Changing a nanobody against limonene-1,2-epoxide hydrolase

The target is limonene-1,2-epoxide hydrolase from Pseudonocardiaceae, possibly just one domain of it: MARQFGLLHRLYTECEVEITNIATNGEVVLTERFDVIRRGNWSARFWVCGTFVVRGGRVVLWRDYYDQAAFLGSCLAGVGRVAVAGVRGKR

The starting binder is a nanobody of 115 residues: QVQLQESGGGLVQPGGSLRLSCAASGSIKNFLFTGWYRQPPGKQREWVATIFLDGVTHYADSVKGRFAISRDNAKNTVYLQMNDLKPEDTAVYYCNALYGYKGSWGQGTQVTVSS

In silico complex, binder last:
Amino acid sequence: MARQFGLLHRLYTECEVEITNIATNGEVVLTERFDVIRRGNWSARFWVCGTFVVRGGRVVLWRDYYDQAAFLGSCLAGVGRVAVAGVRGKR
Amino acid sequence: QVQLQESGGGLVQPGGSLRLSCAASGSIKNFLFTGWYRQPPGKQREWVATIFLDGVTHYADSVKGRFAISRDNAKNTVYLQMNDLKPEDTAVYYCNALYGYKGSWGQGTQVTVSS
């Protein structure tokens, strides 16, 4: 089930989608992708499987599945990358 | 921040053909789907055709058999080939694409089918 908490929306200012697999069955679209969210120099990349229902050219259902622990891990790795870049590039 | 620009509209006689283009500022291989919509005079916007990333296409019944949607990843462009045009096809045509979690719309191109 897709979940968009207010916290997730507050974490990023940009989102990119790297679709790795897509399949359709009538109005239903199944996707495998990596979503990349960014805020300034921080970024997190996480694996997502999602289902969309597209009817008359409009998305009428959007349901994403992703591992919340892996998501958190990706966010923390992003923090680590910013911290390392700061040590190397500026004091 | 993806920008879409429609072109190829114009005046054409019934039975004629036009090819509309939707040029994108970002890579269209990252669009989940791209679609064409139209707004006839005094009416609400209606769906025309959709092409998904895997190449599957869908059409509204009113245009099936006459219109063809296609994409060219190298040119970052989605096309709508419109054949056997009828006066009821007169509308402003818009393209729309889903990129990431956001939909993006172009500014529209006028198609007029009249003798």
């Amino acid at each position: 089930m897709a979940r968009q908490f207010g916290l997730l929306h507050r974490l990023y200012t940009e989102c990119e989608v790297e679709i790795t697999n897509i399949a359709t069955n009538g109005e239903v679209v199944l996707t495998e992708r990596f979503d990349v969210i960014r805020r300034g120099n921080w970024s997190a990349r996480f694996w997502v499987c999602g289902t969309f229902v597209v009817r008359g050219g409009r998305v009428v259902l959007w349901r994403d599945y992703y591992d919340q622990a892996a998501f958190l891990g990706s966010c923390l790795a992003g923090v680590g990358r910013v911290a390392v870049a700061g040590v190397r590039g500026k004091r | 921040q993806v920008q879409l620009q429609e072109s190829g509209g114009g005046l054409v006689q019934p039975g004629g053909s036009l090819r509309l283009s939707c040029a994108a500022s970002g890579s269209i291989k990252n669009f989940l789907f791209t679609g064409w919509y139209r707004q006839p005079p005094g009416k609400q916007r209606e769906w025309v055709a959709t092409i998904f990333l895997d190449g599957v296409t869908h059409y509204a019944d009113s245009v099936k058999g006459r219109f063809a949607i296609s994409r060219d990843n190298a040119k970052n462009t989605v096309y709508l080939q419109m054949n056997d045009l009828k006066p009821e096809d007169t509308a402003v045509y818009y393209c729309n694409a889903l990129y990431g979690y956001k939909g993006s719309w172009g500014q529209g191109t006028q198609v007029t089918v009249s003798s």

Residues are numbered sequentially along each chain, not by an antibody scheme. The site on the target is mostly beta strand, including C15 to I19, I22 to T24, V29, F52, V54, V59 and W62, with loops at G26 and G56 to G57. All structures and binding outcomes here are computed, not measured.

Each mutant is compared with the baseline, the best design so far. At first that is the starting nanobody, which has no reliably predicted position on the target.

I'd call L32E, in the binder's CDR1, a predicted loser for binding. It replaces a hydrophobic side chain with a negatively charged one. Neither version docks convincingly, so contacts cannot explain the drop, and L32 stays.

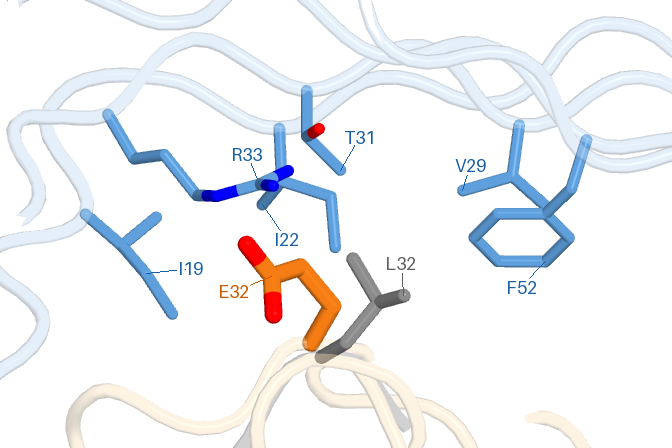
L32E near target I19, V29 and F52, with the old side chain gray, the new one orange and target residues blue. Throughout, dashed lines are the polar contacts of just the one model drawn; the text counts only contacts that most of the models share.

The predicted affinity of L98V, a change in CDR3, comes out behind the baseline. Valine is shorter than leucine and branches closer to the backbone. Lost reach could matter, but there is no dependable pose in which to check.

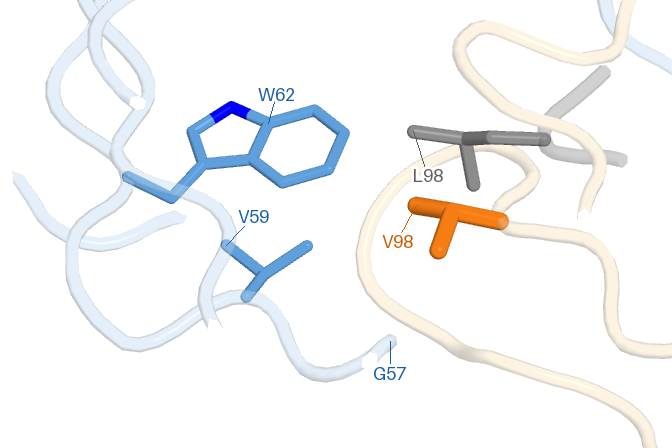
L98V beside target G57, V59 and W62.

Here H58D, in CDR2, keeps predicted binding about steady. Trading the histidine ring for a small acid leaves the complex as uncertain as before, so we learn little about this position. The baseline keeps H58.

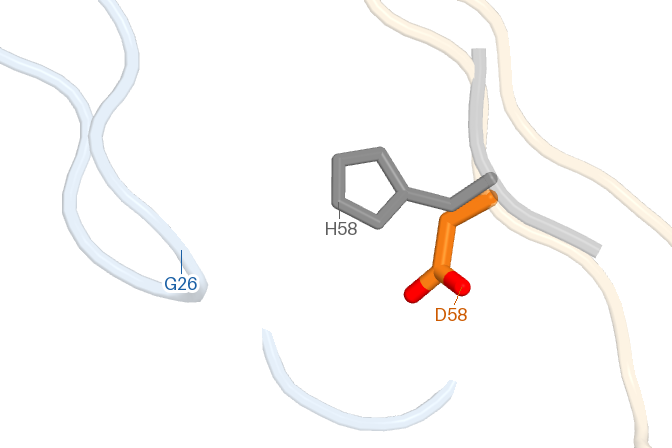
H58D beside target G26.

Introduced into the binder's CDR2, F52M is a predicted setback for binding. A flat, rigid ring gives way to a flexible chain that is still hydrophobic. Both placements are too uncertain to show why that costs anything.

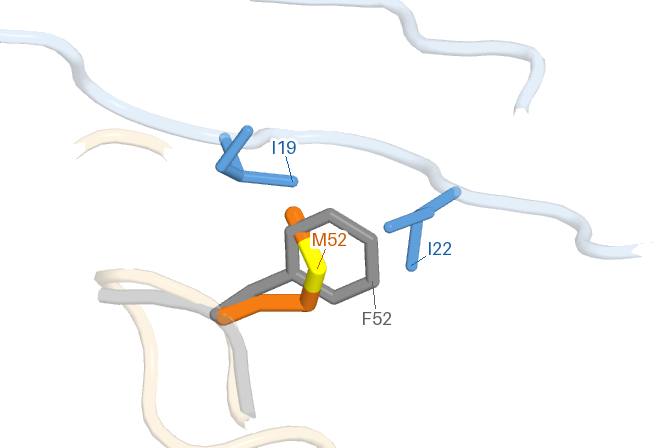
F52M near target I19 and I22, with the old binder laid onto the new pose.

With L98F, the complex is predicted to form more readily. The leucine had no dependable contacts, but the nanobody now takes a defined position, with F98 against target V59 and W62. An aromatic ring probably covers this hydrophobic patch better than leucine or valine can. L98F becomes the baseline, and we now have contacts to reason from.

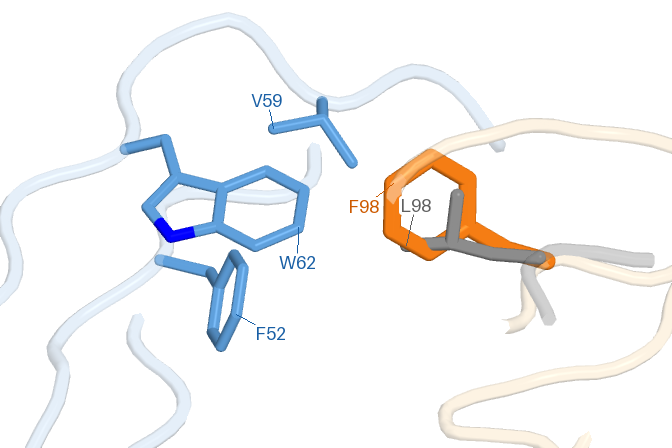
L98F with target F52, V59 and W62.

Our model estimates that F33V, in CDR1, diminishes binding. The binder's F33 rests on target V54 and V59, so it shares V59 with F98. With valine, the pose becomes uncertain, perhaps because the short side chain cannot span that surface.

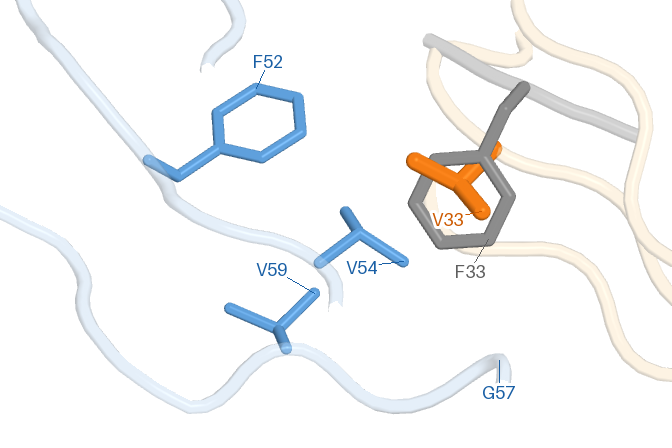
F33V with target F52, V54, G57 and V59.

I'd call D54R, in CDR2, a loser for predicted binding. The binder's D54 touches target I22 and hydrogen bonds to both the backbone and side chain of T24. Arginine is much longer and donates hydrogen bonds where aspartate accepts them, which may be why the mutant finds no clear placement.

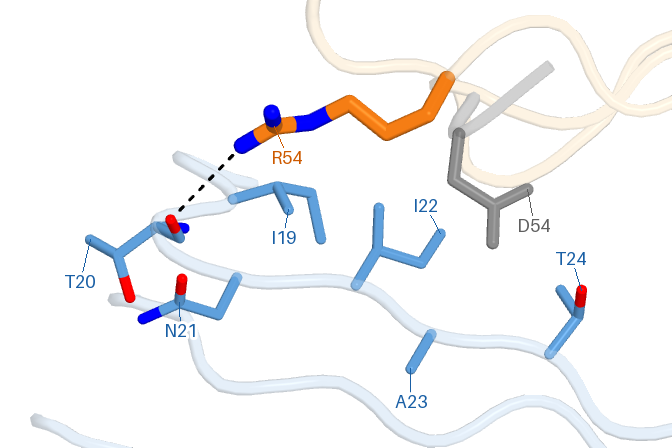
D54R alongside target I19 to T24.

The modelled affinity of F52W falls behind the baseline. The binder's F52 lies against target T24, V29 and V54, and with tryptophan the arrangement no longer holds reliably. Being aromatic is apparently not enough, and the larger ring system may not fit.

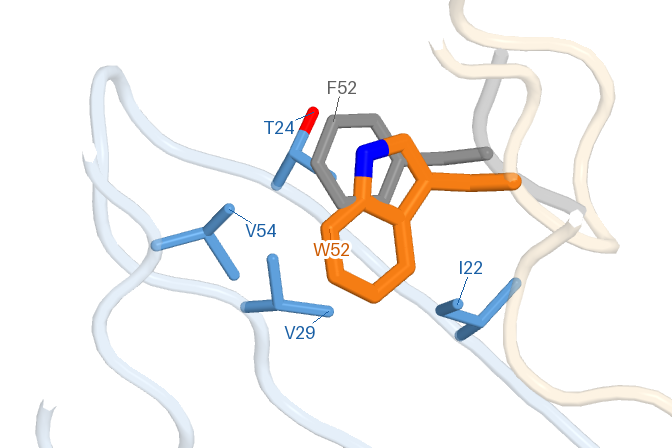
F52W among target I22, T24, V29 and V54.

Here L53I, in CDR2, lowers predicted binding. The binder's L53 contacts target I19 and I22, whereas the isoleucine mutant has no trustworthy pose. The two side chains are equally large and similarly hydrophobic, so shape is the likely cause: isoleucine branches next to the backbone and may crowd or stiffen the loop.

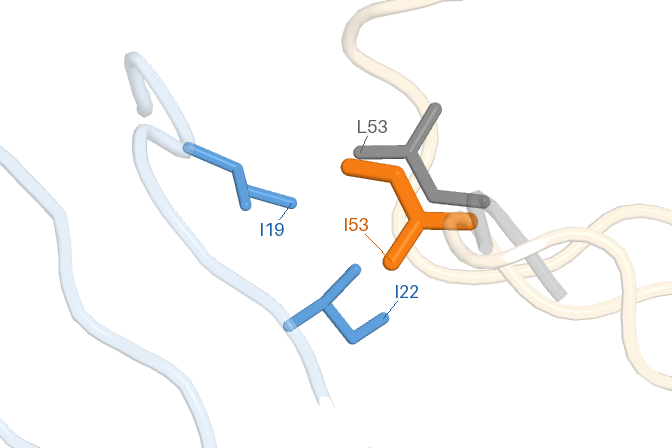
L53I near target I19 and I22, with the mutant laid onto the earlier pose.

In this binder, F52R is expected to be a setback for binding. It puts a long, charged side chain where the ring meets target T24, V29 and V54, and the docking turns uncertain. That largely nonpolar patch probably offers little to compensate for burying a charge.

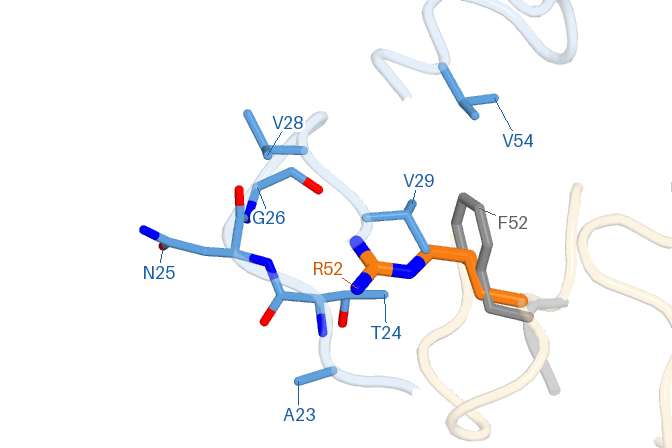
F52R near target T24, V29 and V54, with the mutant laid onto the earlier pose.

With F98I, the complex is predicted to form less readily. The ring that met target V59 and W62 is gone, and so is the well-defined pose. Leucine, valine and isoleucine have all done worse than phenylalanine here, suggesting that the patch needs a broad, flat partner.

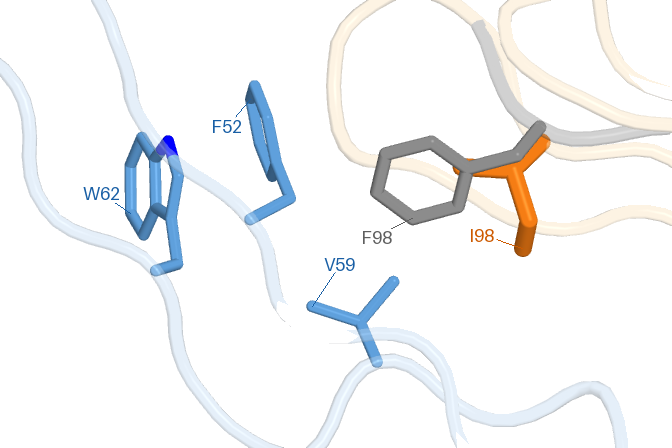
F98I with target F52, V59 and W62.

Our model estimates that F33L weakens binding. Leucine reaches farther than the valine tried earlier, yet it too leaves the nanobody without a clear position. Target V54 and V59 seem to need more coverage than these aliphatic side chains supply.

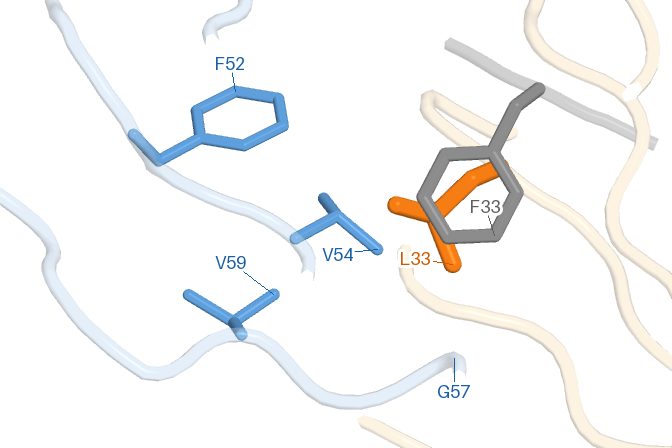
F33L with target F52, V54, G57 and V59.

I'd call L32K a heavy loser for predicted binding. The binder's L32 sits against target I19 and F52, both hydrophobic, and the lysine mutant cannot be placed reliably. Glutamate also did worse here, so the likely trouble is a charge of either sign on a nonpolar surface.

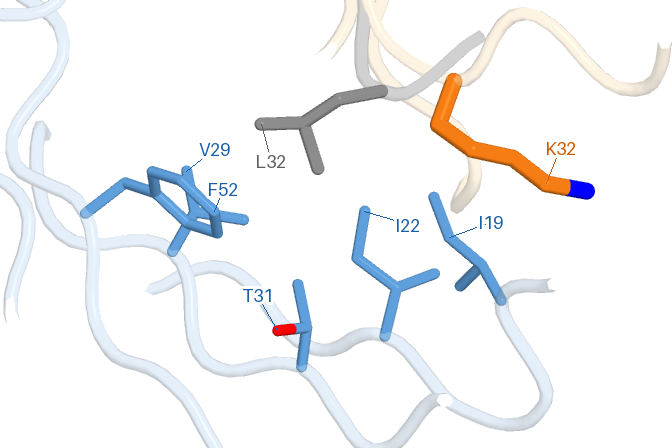
L32K near target I19, V29 and F52, with the mutant laid onto the earlier pose.

The predicted affinity of F52L comes out far behind the baseline. Leucine keeps the hydrophobic character, but the binder loses its settled fit on target T24, V29 and V54. Taken with methionine, tryptophan and arginine, this points to a need for phenylalanine's particular size and shape, though the contacts don't explain why leucine costs so much.

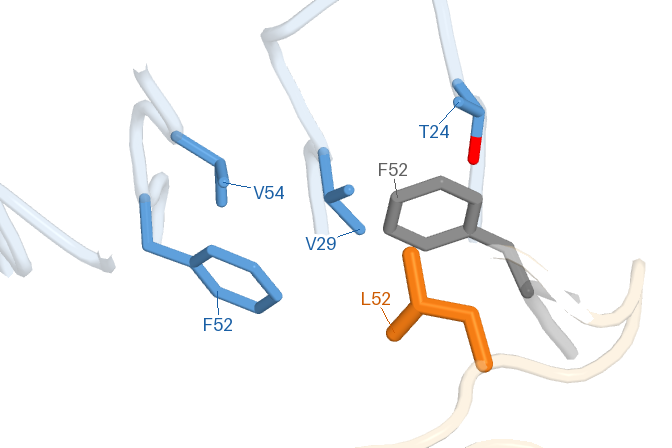
F52L among target T24, V29, F52 and V54.

Here F33Y raises predicted binding. Tyrosine keeps the ring's contacts with target V54 and V59, and adds both packing against G57 and a hydrogen bond to its backbone, presumably through the new hydroxyl. Elsewhere, binder N30 now touches target V17, and binder Y37 hydrogen bonds to the backbone of target G56. Keeping the ring while adding a polar anchor probably seats the whole nanobody better. The baseline is now L98F+F33Y.

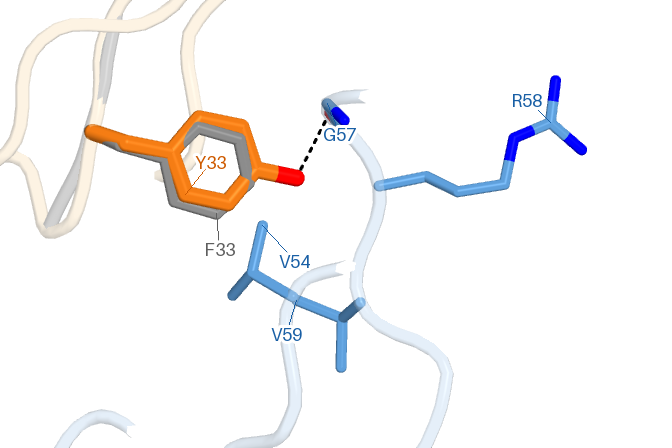
F33Y with target V54, G57, R58 and V59.

Introduced into CDR3, Y99V is a predicted setback for binding. The binder's Y99 lies along target E16 and hydrogen bonds to the backbone of V17. Valine makes no consistent contact with the target, probably because it is too short to reach this strand.

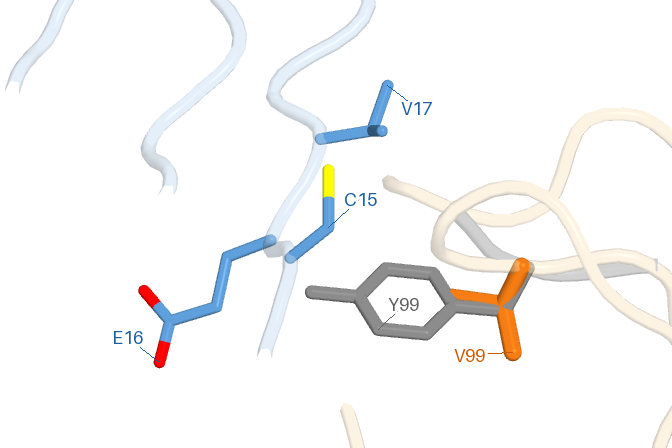
Y99V beside target C15, E16 and V17.

With Y99K, the complex is predicted to form much less readily. You might expect lysine to pair with target E16, but it only grazes that residue, and the bond to V17 is lost. Binder Y101 picks up target F5, while binder Y33 loses V54 and G57, including its hydrogen bond. Y99 thus seems to help hold the rest of the interface in position.

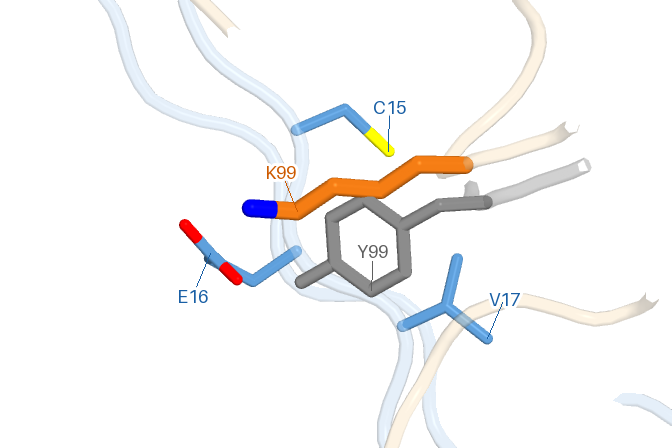
Y99K beside target C15, E16 and V17.

Our model estimates that Y33K sharply diminishes binding. Tyrosine covers target V54, G57 and V59 and bonds to the G57 backbone, while the lysine mutant has no dependable pose. Lysine can donate a hydrogen bond too, but it lacks the ring and would bring a charge close to the valines, which likely explains the loss.

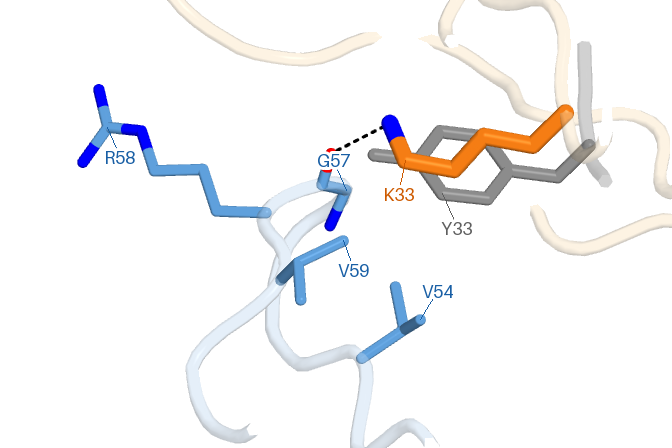
Y33K with target V54, G57, R58 and V59.

I'd call L53G a big winner for predicted binding. Leucine contacted target I19 and I22, whereas glycine only brushes I22. In exchange, binder N30 gains contact with target E18, and binder D54 with target A23. Removing the side chain may relieve crowding or let CDR2 bend into a better fit, and either would agree with the isoleucine result. A side chain can touch the target and still be a net cost. This change is kept.

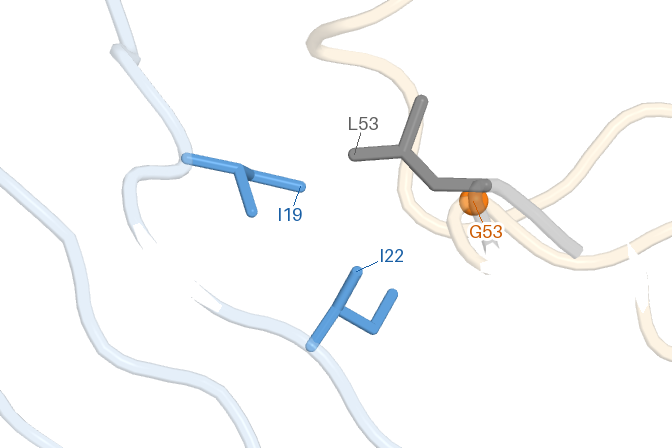
L53G beside target I19 and I22.

The best design is L98F+F33Y+L53G, which has a confidently modelled interface and is predicted to bind far better than the start: QVQLQESGGGLVQPGGSLRLSCAASGSIKNFLYTGWYRQPPGKQREWVATIFGDGVTHYADSVKGRFAISRDNAKNTVYLQMNDLKPEDTAVYYCNAFYGYKGSWGQGTQVTVSS

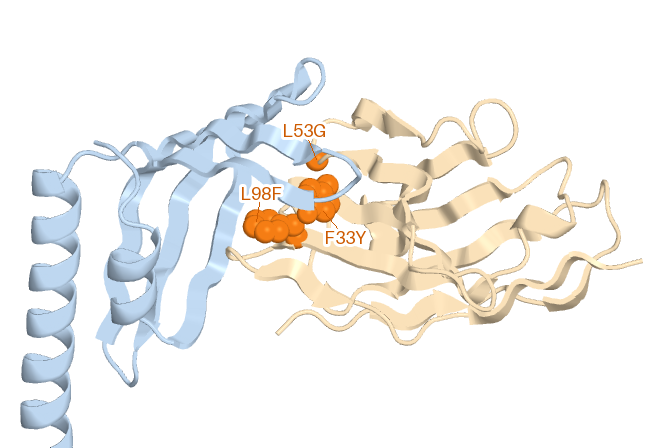
The final complex, with the target pale blue, the binder pale orange and side chains that differ from the start as orange spheres.

For this target, the predictions favor a binder that covers the hydrophobic strand surface with well-fitted rings. That means phenylalanine at binder position 98 against target V59 and W62, and phenylalanine at 52 against target T24, V29 and V54. At 33 they favor tyrosine, which covers target V54 and V59 and also reaches the G57 backbone. Position 32 does best with its uncharged leucine, which ends up against target V29 and F52.

Around that core, the predictions favor hydrogen bonds to the target's backbone, from binder D54 to target T24 and from binder Y99 to target V17. Glycine is preferred at 53, apparently because it lets nearby residues settle.

Other binder residues complete the modelled interface. N30 bonds to the backbone of target I19, framework residues Y37 and W47 meet the target's G56 to G57 loop, and V56 touches target T24. Y101 lies against target H9, C15 and W62 and hydrogen bonds to R33, D35 and D64. None of these was varied, so their preferences are unknown. Binder H58 bonds to the backbone of target G26, but was changed only before a pose emerged, with little effect.

The predictions argue against charged replacements at binder positions 32, 33, 52 and 99, and against aliphatic stand-ins for the rings at 33, 52, 98 and 99. They also disfavor tryptophan at 52, leucine or isoleucine at 53, and arginine at 54.